# Designing a minibinder against a SnoaL-like protein

The surface covered by the binder is mostly helical, mixing exposed hydrophobic side chains with many acidic ones, and is bordered by strands and loops. It belongs to a SnoaL-like protein from an unclassified Microbacterium.

Target sequence: MSESLSRDAGHAILRLEYELLVRDFLDLLDEGCWRELRAFLHDDVAFVTSPHRRVEGRERVVSAVAEIREAFEVFRVRIVDIGFGSGSVFAQLGLSLGRSGDQRVEVLSFARFRMRDMQIVEWTQTYA

Starting binder, with 76 residues and three helices: SLSPREEIIKIRLERVAKMGSEKLYSLAIKLYELMDRLKEDPDDEETFKEAEELRREVYREERKSRRKVVVEEEDD

The two are predicted to dock like this:
Amino acid sequence: MSESLSRDAGHAILRLEYELLVRDFLDLLDEGCWRELRAFLHDDVAFVTSPHRRVEGRERVVSAVAEIREAFEVFRVRIVDIGFGSGSVFAQLGLSLGRSGDQRVEVLSFARFRMRDMQIVEWTQTYA
Amino acid sequence: SLSPREEIIKIRLERVAKMGSEKLYSLAIKLYELMDRLKEDPDDEETFKEAEELRREVYREERKSRRKVVVEEEDD
Repeated sequence: MSESLSRDAGHAILRLEYELLVRDFLDLLDEGCWRELRAFLHDDVAFVTSPHRRVEGRERVVSAVAEIREAFEVFRVRIVDIGFGSGSVFAQLGLSLGRSGDQRVEVLSFARFRMRDMQIVEWTQTYA
Repeated sequence: SLSPREEIIKIRLERVAKMGSEKLYSLAIKLYELMDRLKEDPDDEETFKEAEELRREVYREERKSRRKVVVEEEDD
């Protein structure tokens, strides 16, 4: 009983801290707060969008993500669900995207955030 | 200079303060206090239960703020 609780407590404490962190990161992304968003990224962060598309380095990742967000007149990020497992935070996201002259499109997206020292060290983003 | 954790906490508290909810700000402060205690004593079952309940309450308060914004945006 106490042995099982200690293992459960350790996992649950990591879940508390890292899910809160990732929720804040996603809120900053939704709002385009690039200066604050940098604080959540490890110096060695990698942003991965496919097996062969990877951007490495905090500043390069911020620039890449900002460029993606700025490609849309409407860019809204909503957390549909979030969870913690295997040292990572997983998020199901609803994206609302709009370009000049076009109808707004709703897109499902999934992200994995691997954590190191209270910072994101790998961010894998996919679309359904 | 601040550690990564300290900087992240500062950013969150500043954002919560801008939402203008004294209740949400107080909950956010208390949650970090409980999390700090748990780092020092991970086997403190009472504090862990309190932190979990508080985390859920924080999310509920944040969702209330988001629902108010959505309702206002849907008005013609």

Binder helix 1 lies against target Leu21, Leu28 and Phe40, while helices 2 and 3 cover target Ile13, Leu16 and Leu20. Nothing here is measured in a laboratory: the structures are computed, and each mutation's effect is judged from the modelled interface. Every variant is built on the best design so far, called the current lead, and compared with it.

## Helices 2 and 3 and their margins

P42A+E45D changes binder Pro42, a loop residue that grazes target Ala9 and Ile13, and Glu45, which has no stable partner. The pair is predicted to be neutral. Ala42 remains marginal and Asp45 makes no lasting contact, so the starting design stays the lead.

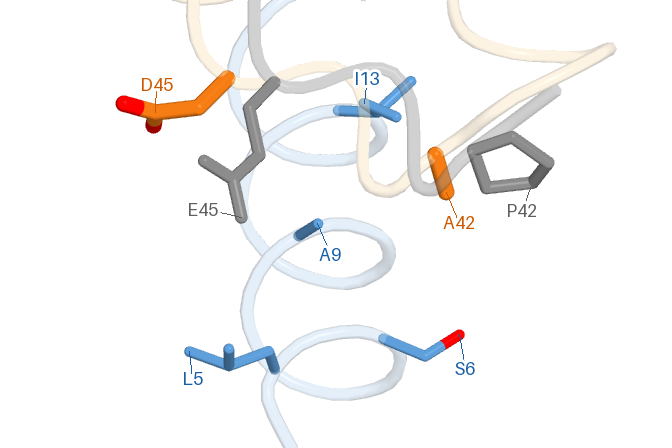
P42A+E45D near target Leu5, Ser6, Ala9 and Ile13, with old side chains in gray, new ones in orange and target residues in blue. Each close-up shows one of several predicted models, with close polar atoms joined by dashes; only those that persist from model to model count as bonds in the text.

R55H replaces a helix 3 arginine that rests on target Leu16 and forms a salt bridge with Glu19, but sits near the target's positive Arg15. This variant outperforms in silico and becomes the current lead. His55 keeps the Leu16 contact and hydrogen-bonds to its backbone and to target Arg23, while binder Tyr59 loses its own bond to Arg23. A compact, mostly neutral ring probably relieves charge repulsion while still offering polar contacts.

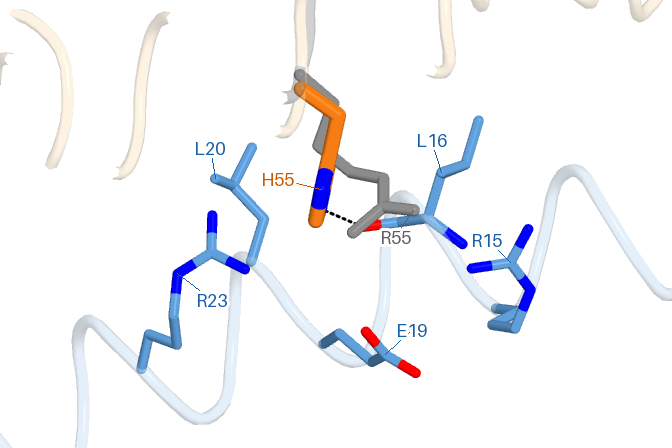
R55H beside target Arg15, Leu16, Glu19, Leu20 and Arg23.

V70R+D76N alters binder Val70, which brushes target Arg76 from late in helix 3, and the binder's terminal Asp76, which has no steady partner. The predicted effect is neutral. Arg70 brings like charge near target Arg76, Asn76 stays free, and binder Tyr59 regains its hydrogen bond. Neither mutation is kept.

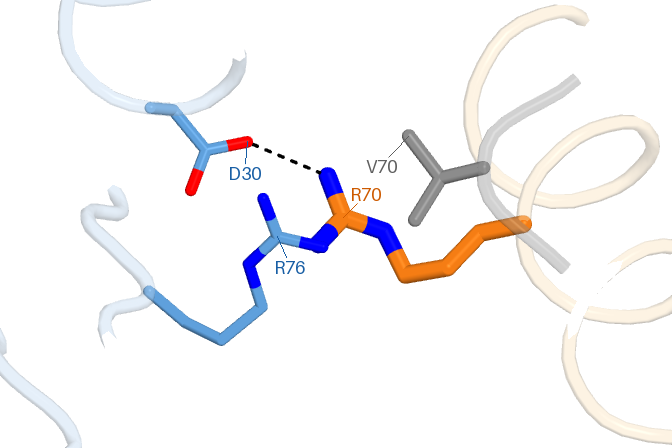
V70R with target Asp30 and Arg76.

M35F+Y59I changes Met35 in helix 2, which lies against target Leu16 and Glu17, and Tyr59 in helix 3, which lies against target Arg23. The variant is predicted to bind better, and both mutations enter the lead. Phe35 now also reaches target Leu20, and Ile59 spans target Glu19, Leu20 and Arg23. Fuller hydrophobic coverage of Leu20 is a plausible reason, although binder Tyr32 moves off it and neither mutation can be credited alone.

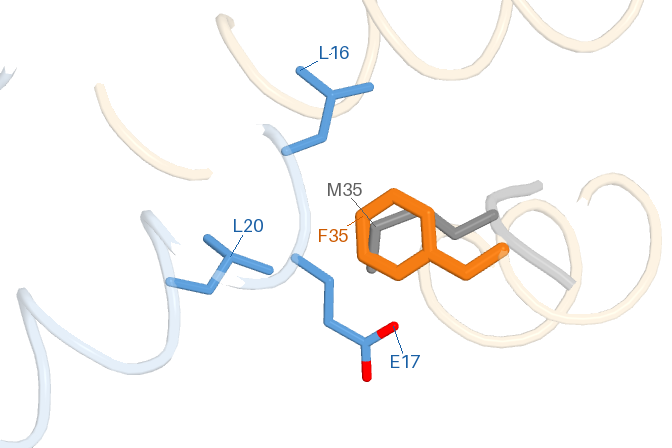
M35F with target Leu16, Glu17 and Leu20.

## The chain ends

S3T+E73G changes a residue near each end of the binder, neither in regular contact with the target. The computed result is essentially unchanged. Thr3 and Gly73 also find no partner, and the lead stands.

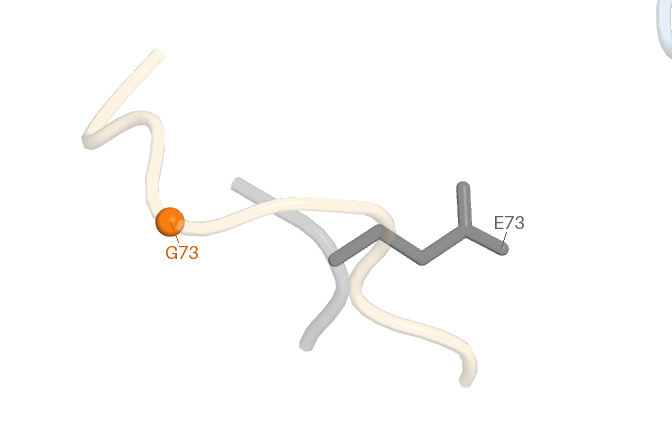
E73G, with the old binder laid onto the new pose and no target residue near enough to draw.

D76N now appears alone, removing the side-chain charge from the binder's unengaged last residue. It is predicted to be neutral and is not retained. Asn76 likewise stays clear of the target, which probably explains the indifference.

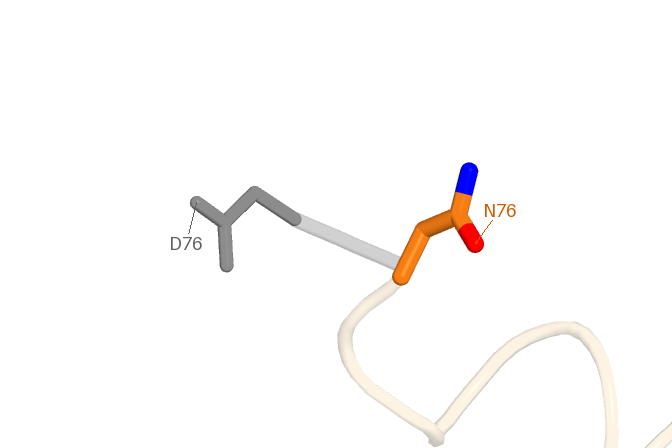
D76N, with the old binder overlaid on the new pose and no target residue within drawing range.

## Helix 1 and the neighboring helices

E7D+R66L shortens Glu7 in helix 1, which touches target Ala39, and replaces Arg66 in helix 3, which forms salt bridges with target Asp27, Asp30 and Glu31 near the positive Arg76. The variant performs about as well as the lead in silico and is set aside. Asp7 only skims Ala39, and Leu66 only skims Asp27. The lost bridges may be worth little because water competes for exposed charges.

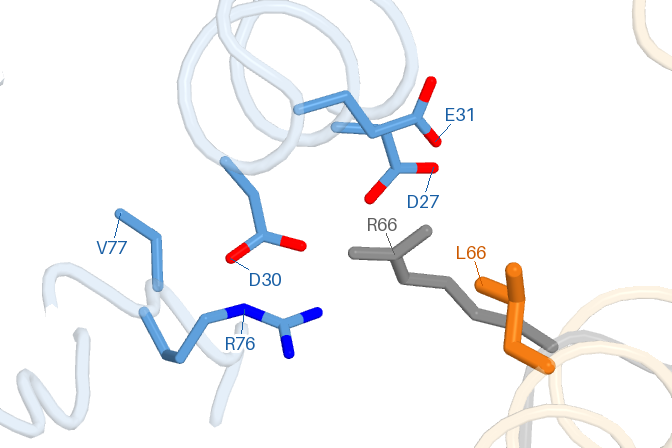
R66L with target Asp27, Asp30, Glu31 and Arg76.

P4R+I11T changes two helix 1 residues: Pro4, against target Gln119, and Ile11, against target Glu36 and Phe40. The pair is predicted to be strongly deleterious and is dropped. Arg4 gains a hydrogen bond to Gln119, but Thr11 retains only Phe40, and binder Glu7 leaves target Ala39. A smaller, polar residue may cover Phe40 poorly, though losing the rigid proline could also be responsible.

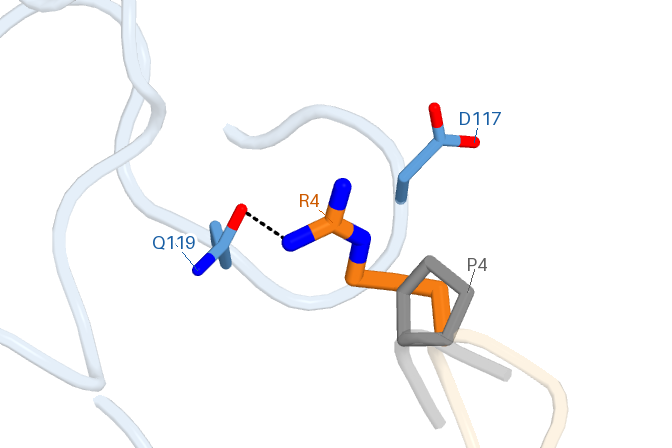
P4R with target Asp117 and Gln119, the old binder laid onto the new pose.

R12K swaps a helix 1 arginine that touches target Leu20 and pairs with Asp24. No real change is predicted, so Arg12 stays. Lys12 preserves these interactions, suggesting that either long, positive side chain serves.

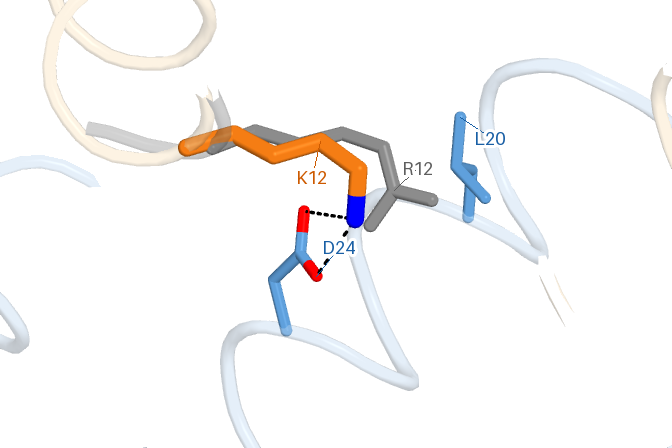
R12K with target Leu20 and Asp24.

F35P+R63A replaces binder Phe35, which covers target Leu16, Glu17 and Leu20, and Arg63 in helix 3, which sits near the like-charged target Arg23. This variant underperforms badly in silico and is discarded. The pose shifts: Pro35 touches target Ile13 instead, and Ala63 has no partner. Binder Lys39 loses its salt bridge to target Glu17, and His55 its bond to the target backbone. Proline lacks a backbone amide hydrogen and probably distorts helix 2, although its effect is not isolated.

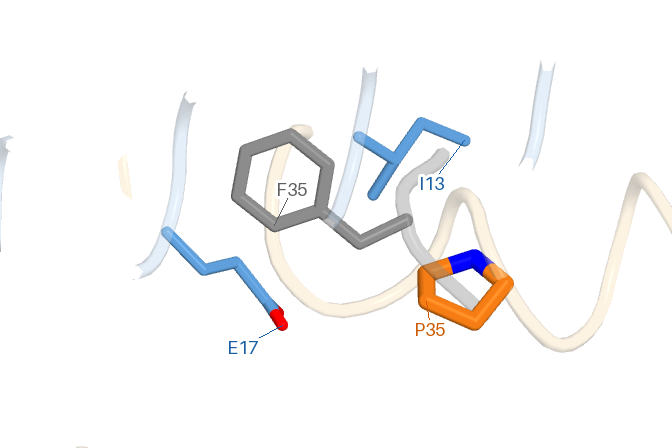
F35P with target Ile13 and Glu17, the old binder overlaid on the new pose.

I11W+H55N changes binder Ile11, against target Glu36 and Phe40, and His55, which bonds to the target's Leu16 backbone and touches Leu16, Glu19 and Leu20. The variant is predicted to bind far worse, so the lead stands. Trp11 loses Phe40, Asn55 loses the backbone bond and Glu19, and the bridge from binder Lys39 to target Glu17 disappears. Tryptophan may be too bulky, or asparagine may fill its site less well than histidine.

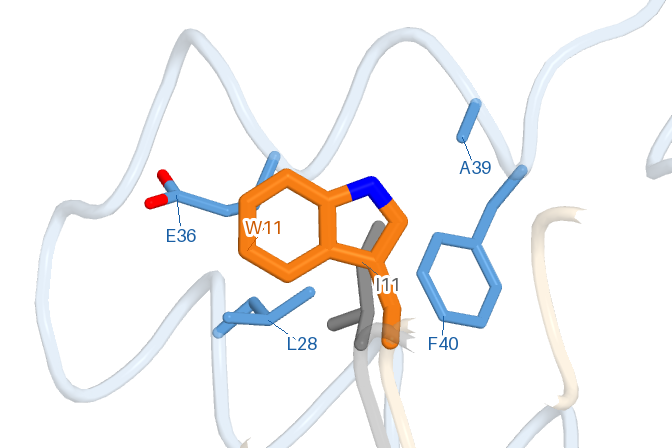
I11W with target Leu28, Glu36, Ala39 and Phe40.

## The acidic rim and the hydrophobic patch

V70R returns alone, replacing the binder valine that skims target Arg76. It is predicted to be neutral and is not kept. Arg70 forms a salt bridge with target Asp30 and a hydrogen bond to the target's Val77 backbone, but repulsion from Arg76 may offset them.

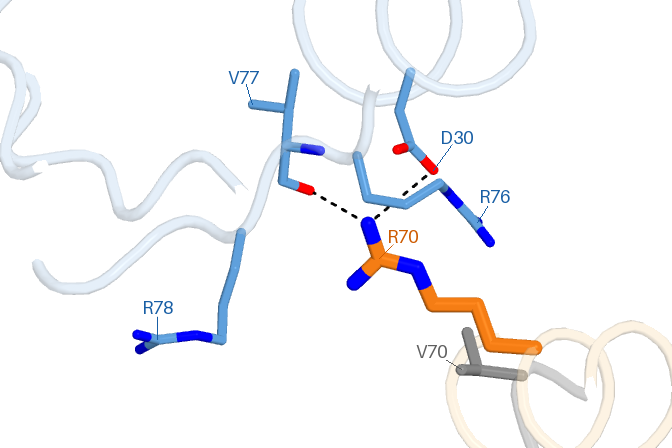
V70R with target Asp30, Arg76, Val77 and Arg78.

R15K+F35M changes binder Arg15, which touches target Leu28 and pairs with Glu31, and returns Phe35, over target Leu16, Glu17 and Leu20, to methionine. The variant matches the lead in silico without replacing it. Lys15 pairs with target Asp24 and Asp27 instead, while Met35 and Ile59 lose target Leu20. This weakens the case that Phe35 or its Leu20 contact drove the earlier gain, unless Lys15 compensates here.

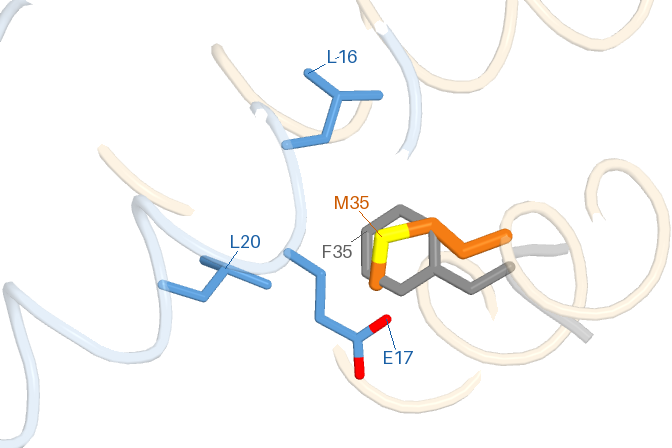
F35M with target Leu16, Glu17 and Leu20.

R66Y removes the binder arginine that bridges target Asp27, Asp30 and Glu31. The prediction is neutral, leaving the lead unchanged. Tyr66 rests on Asp27 and hydrogen-bonds to Asp30, while binder Arg63 picks up a salt bridge to Asp27. Charge at position 66 again appears dispensable.

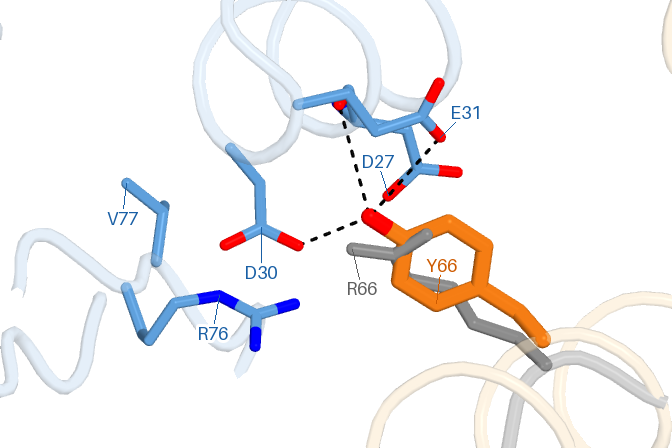
R66Y with target Asp27, Asp30, Glu31 and Arg76.

E7A+Y32L trims binder Glu7, against target Ala39, and Tyr32 in helix 2, against target Glu17. Predicted binding hardly moves, and neither mutation is adopted. Ala7 makes only glancing contact and Leu32 has no steady partner, so both original contacts are probably minor.

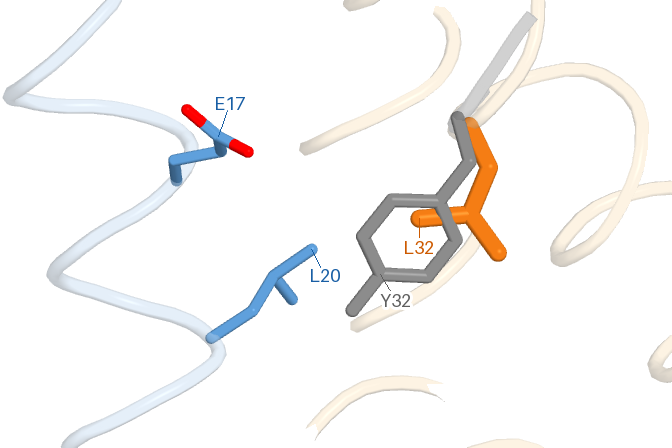
Y32L with target Glu17 and Leu20.

A51I enlarges a helix 3 alanine that just reaches target Leu16. It is predicted to be deleterious, and Ala51 stays. Ile51 makes no firmer contact, while binder Phe48 slides from target Ile13 to Ala9 and Ile59 loses target Leu20. The branched side chain may crowd its neighbors and disturb how helix 3 sits.

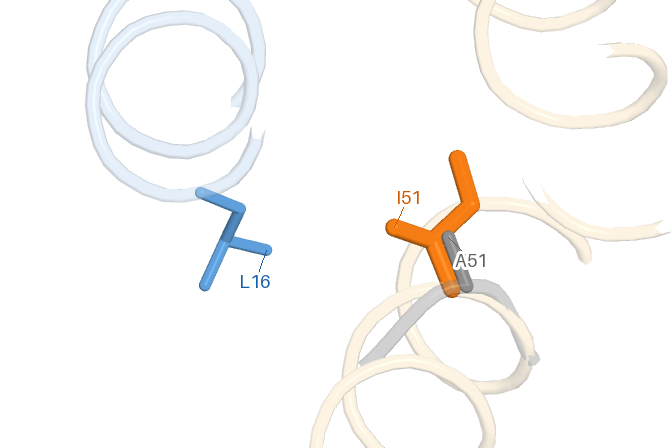
A51I with target Leu16.

R66T puts a short polar residue in place of binder Arg66, the partner of target Asp27, Asp30 and Glu31. It is predicted to be neutral and is not carried forward. Thr66 has no stable target contact, while binder Arg15 picks up Asp27. With leucine and tyrosine also tolerated, this position seems to contribute little.

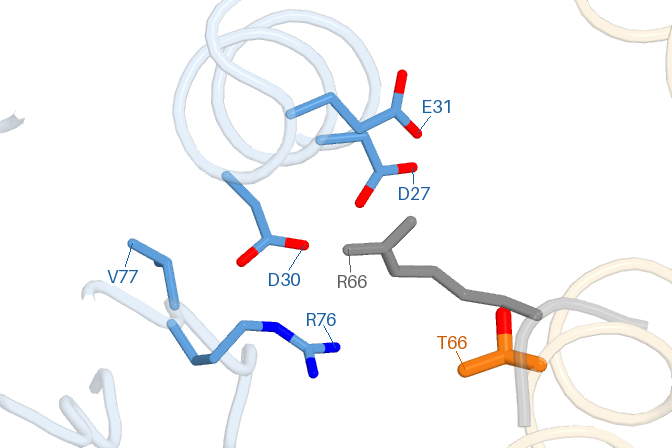
R66T with target Asp27, Asp30, Glu31 and Arg76.

## The whole interface

The best design carries M35F+R55H+Y59I. It far outperforms the starting binder in silico, and its interface is predicted with confidence.

Final sequence: SLSPREEIIKIRLERVAKMGSEKLYSLAIKLYELFDRLKEDPDDEETFKEAEELHREVIREERKSRRKVVVEEEDD

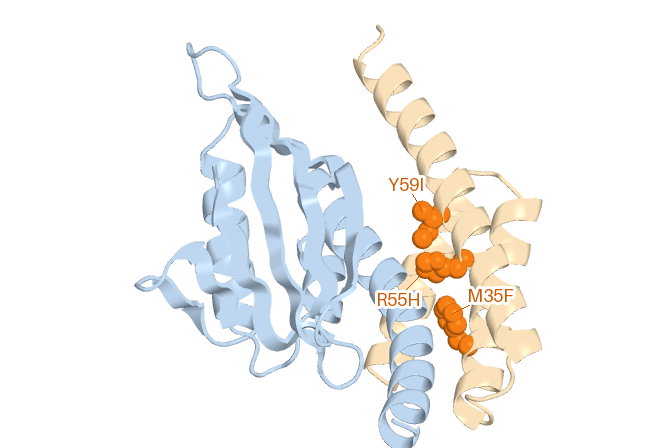
The final complex, with the target in pale blue, the binder in pale orange and side chains that differ from the start as orange spheres.

The predictions favor close coverage of target Leu16 and Leu20. At binder position 55 they prefer histidine, which bonds to the target backbone, over arginine; this is the only gain traced to a single mutation. They also favor isoleucine at 59 alongside phenylalanine or perhaps methionine at 35, with a small alanine at 51.

On helix 1, the models support keeping Ile11 against target Phe40, since both variants that replace it fare much worse, though each carries another mutation. Either arginine or lysine at binder position 12 suits target Asp24. The chain ends and binder positions 7, 32, 66 and 70 tolerate the changes tried, and salt bridges at the acidic rim bring no clear predicted benefit.

The predictions argue against bulk at binder position 51 and, less directly, against proline within helix 2, threonine or tryptophan at 11, and positive charge close to target Arg15.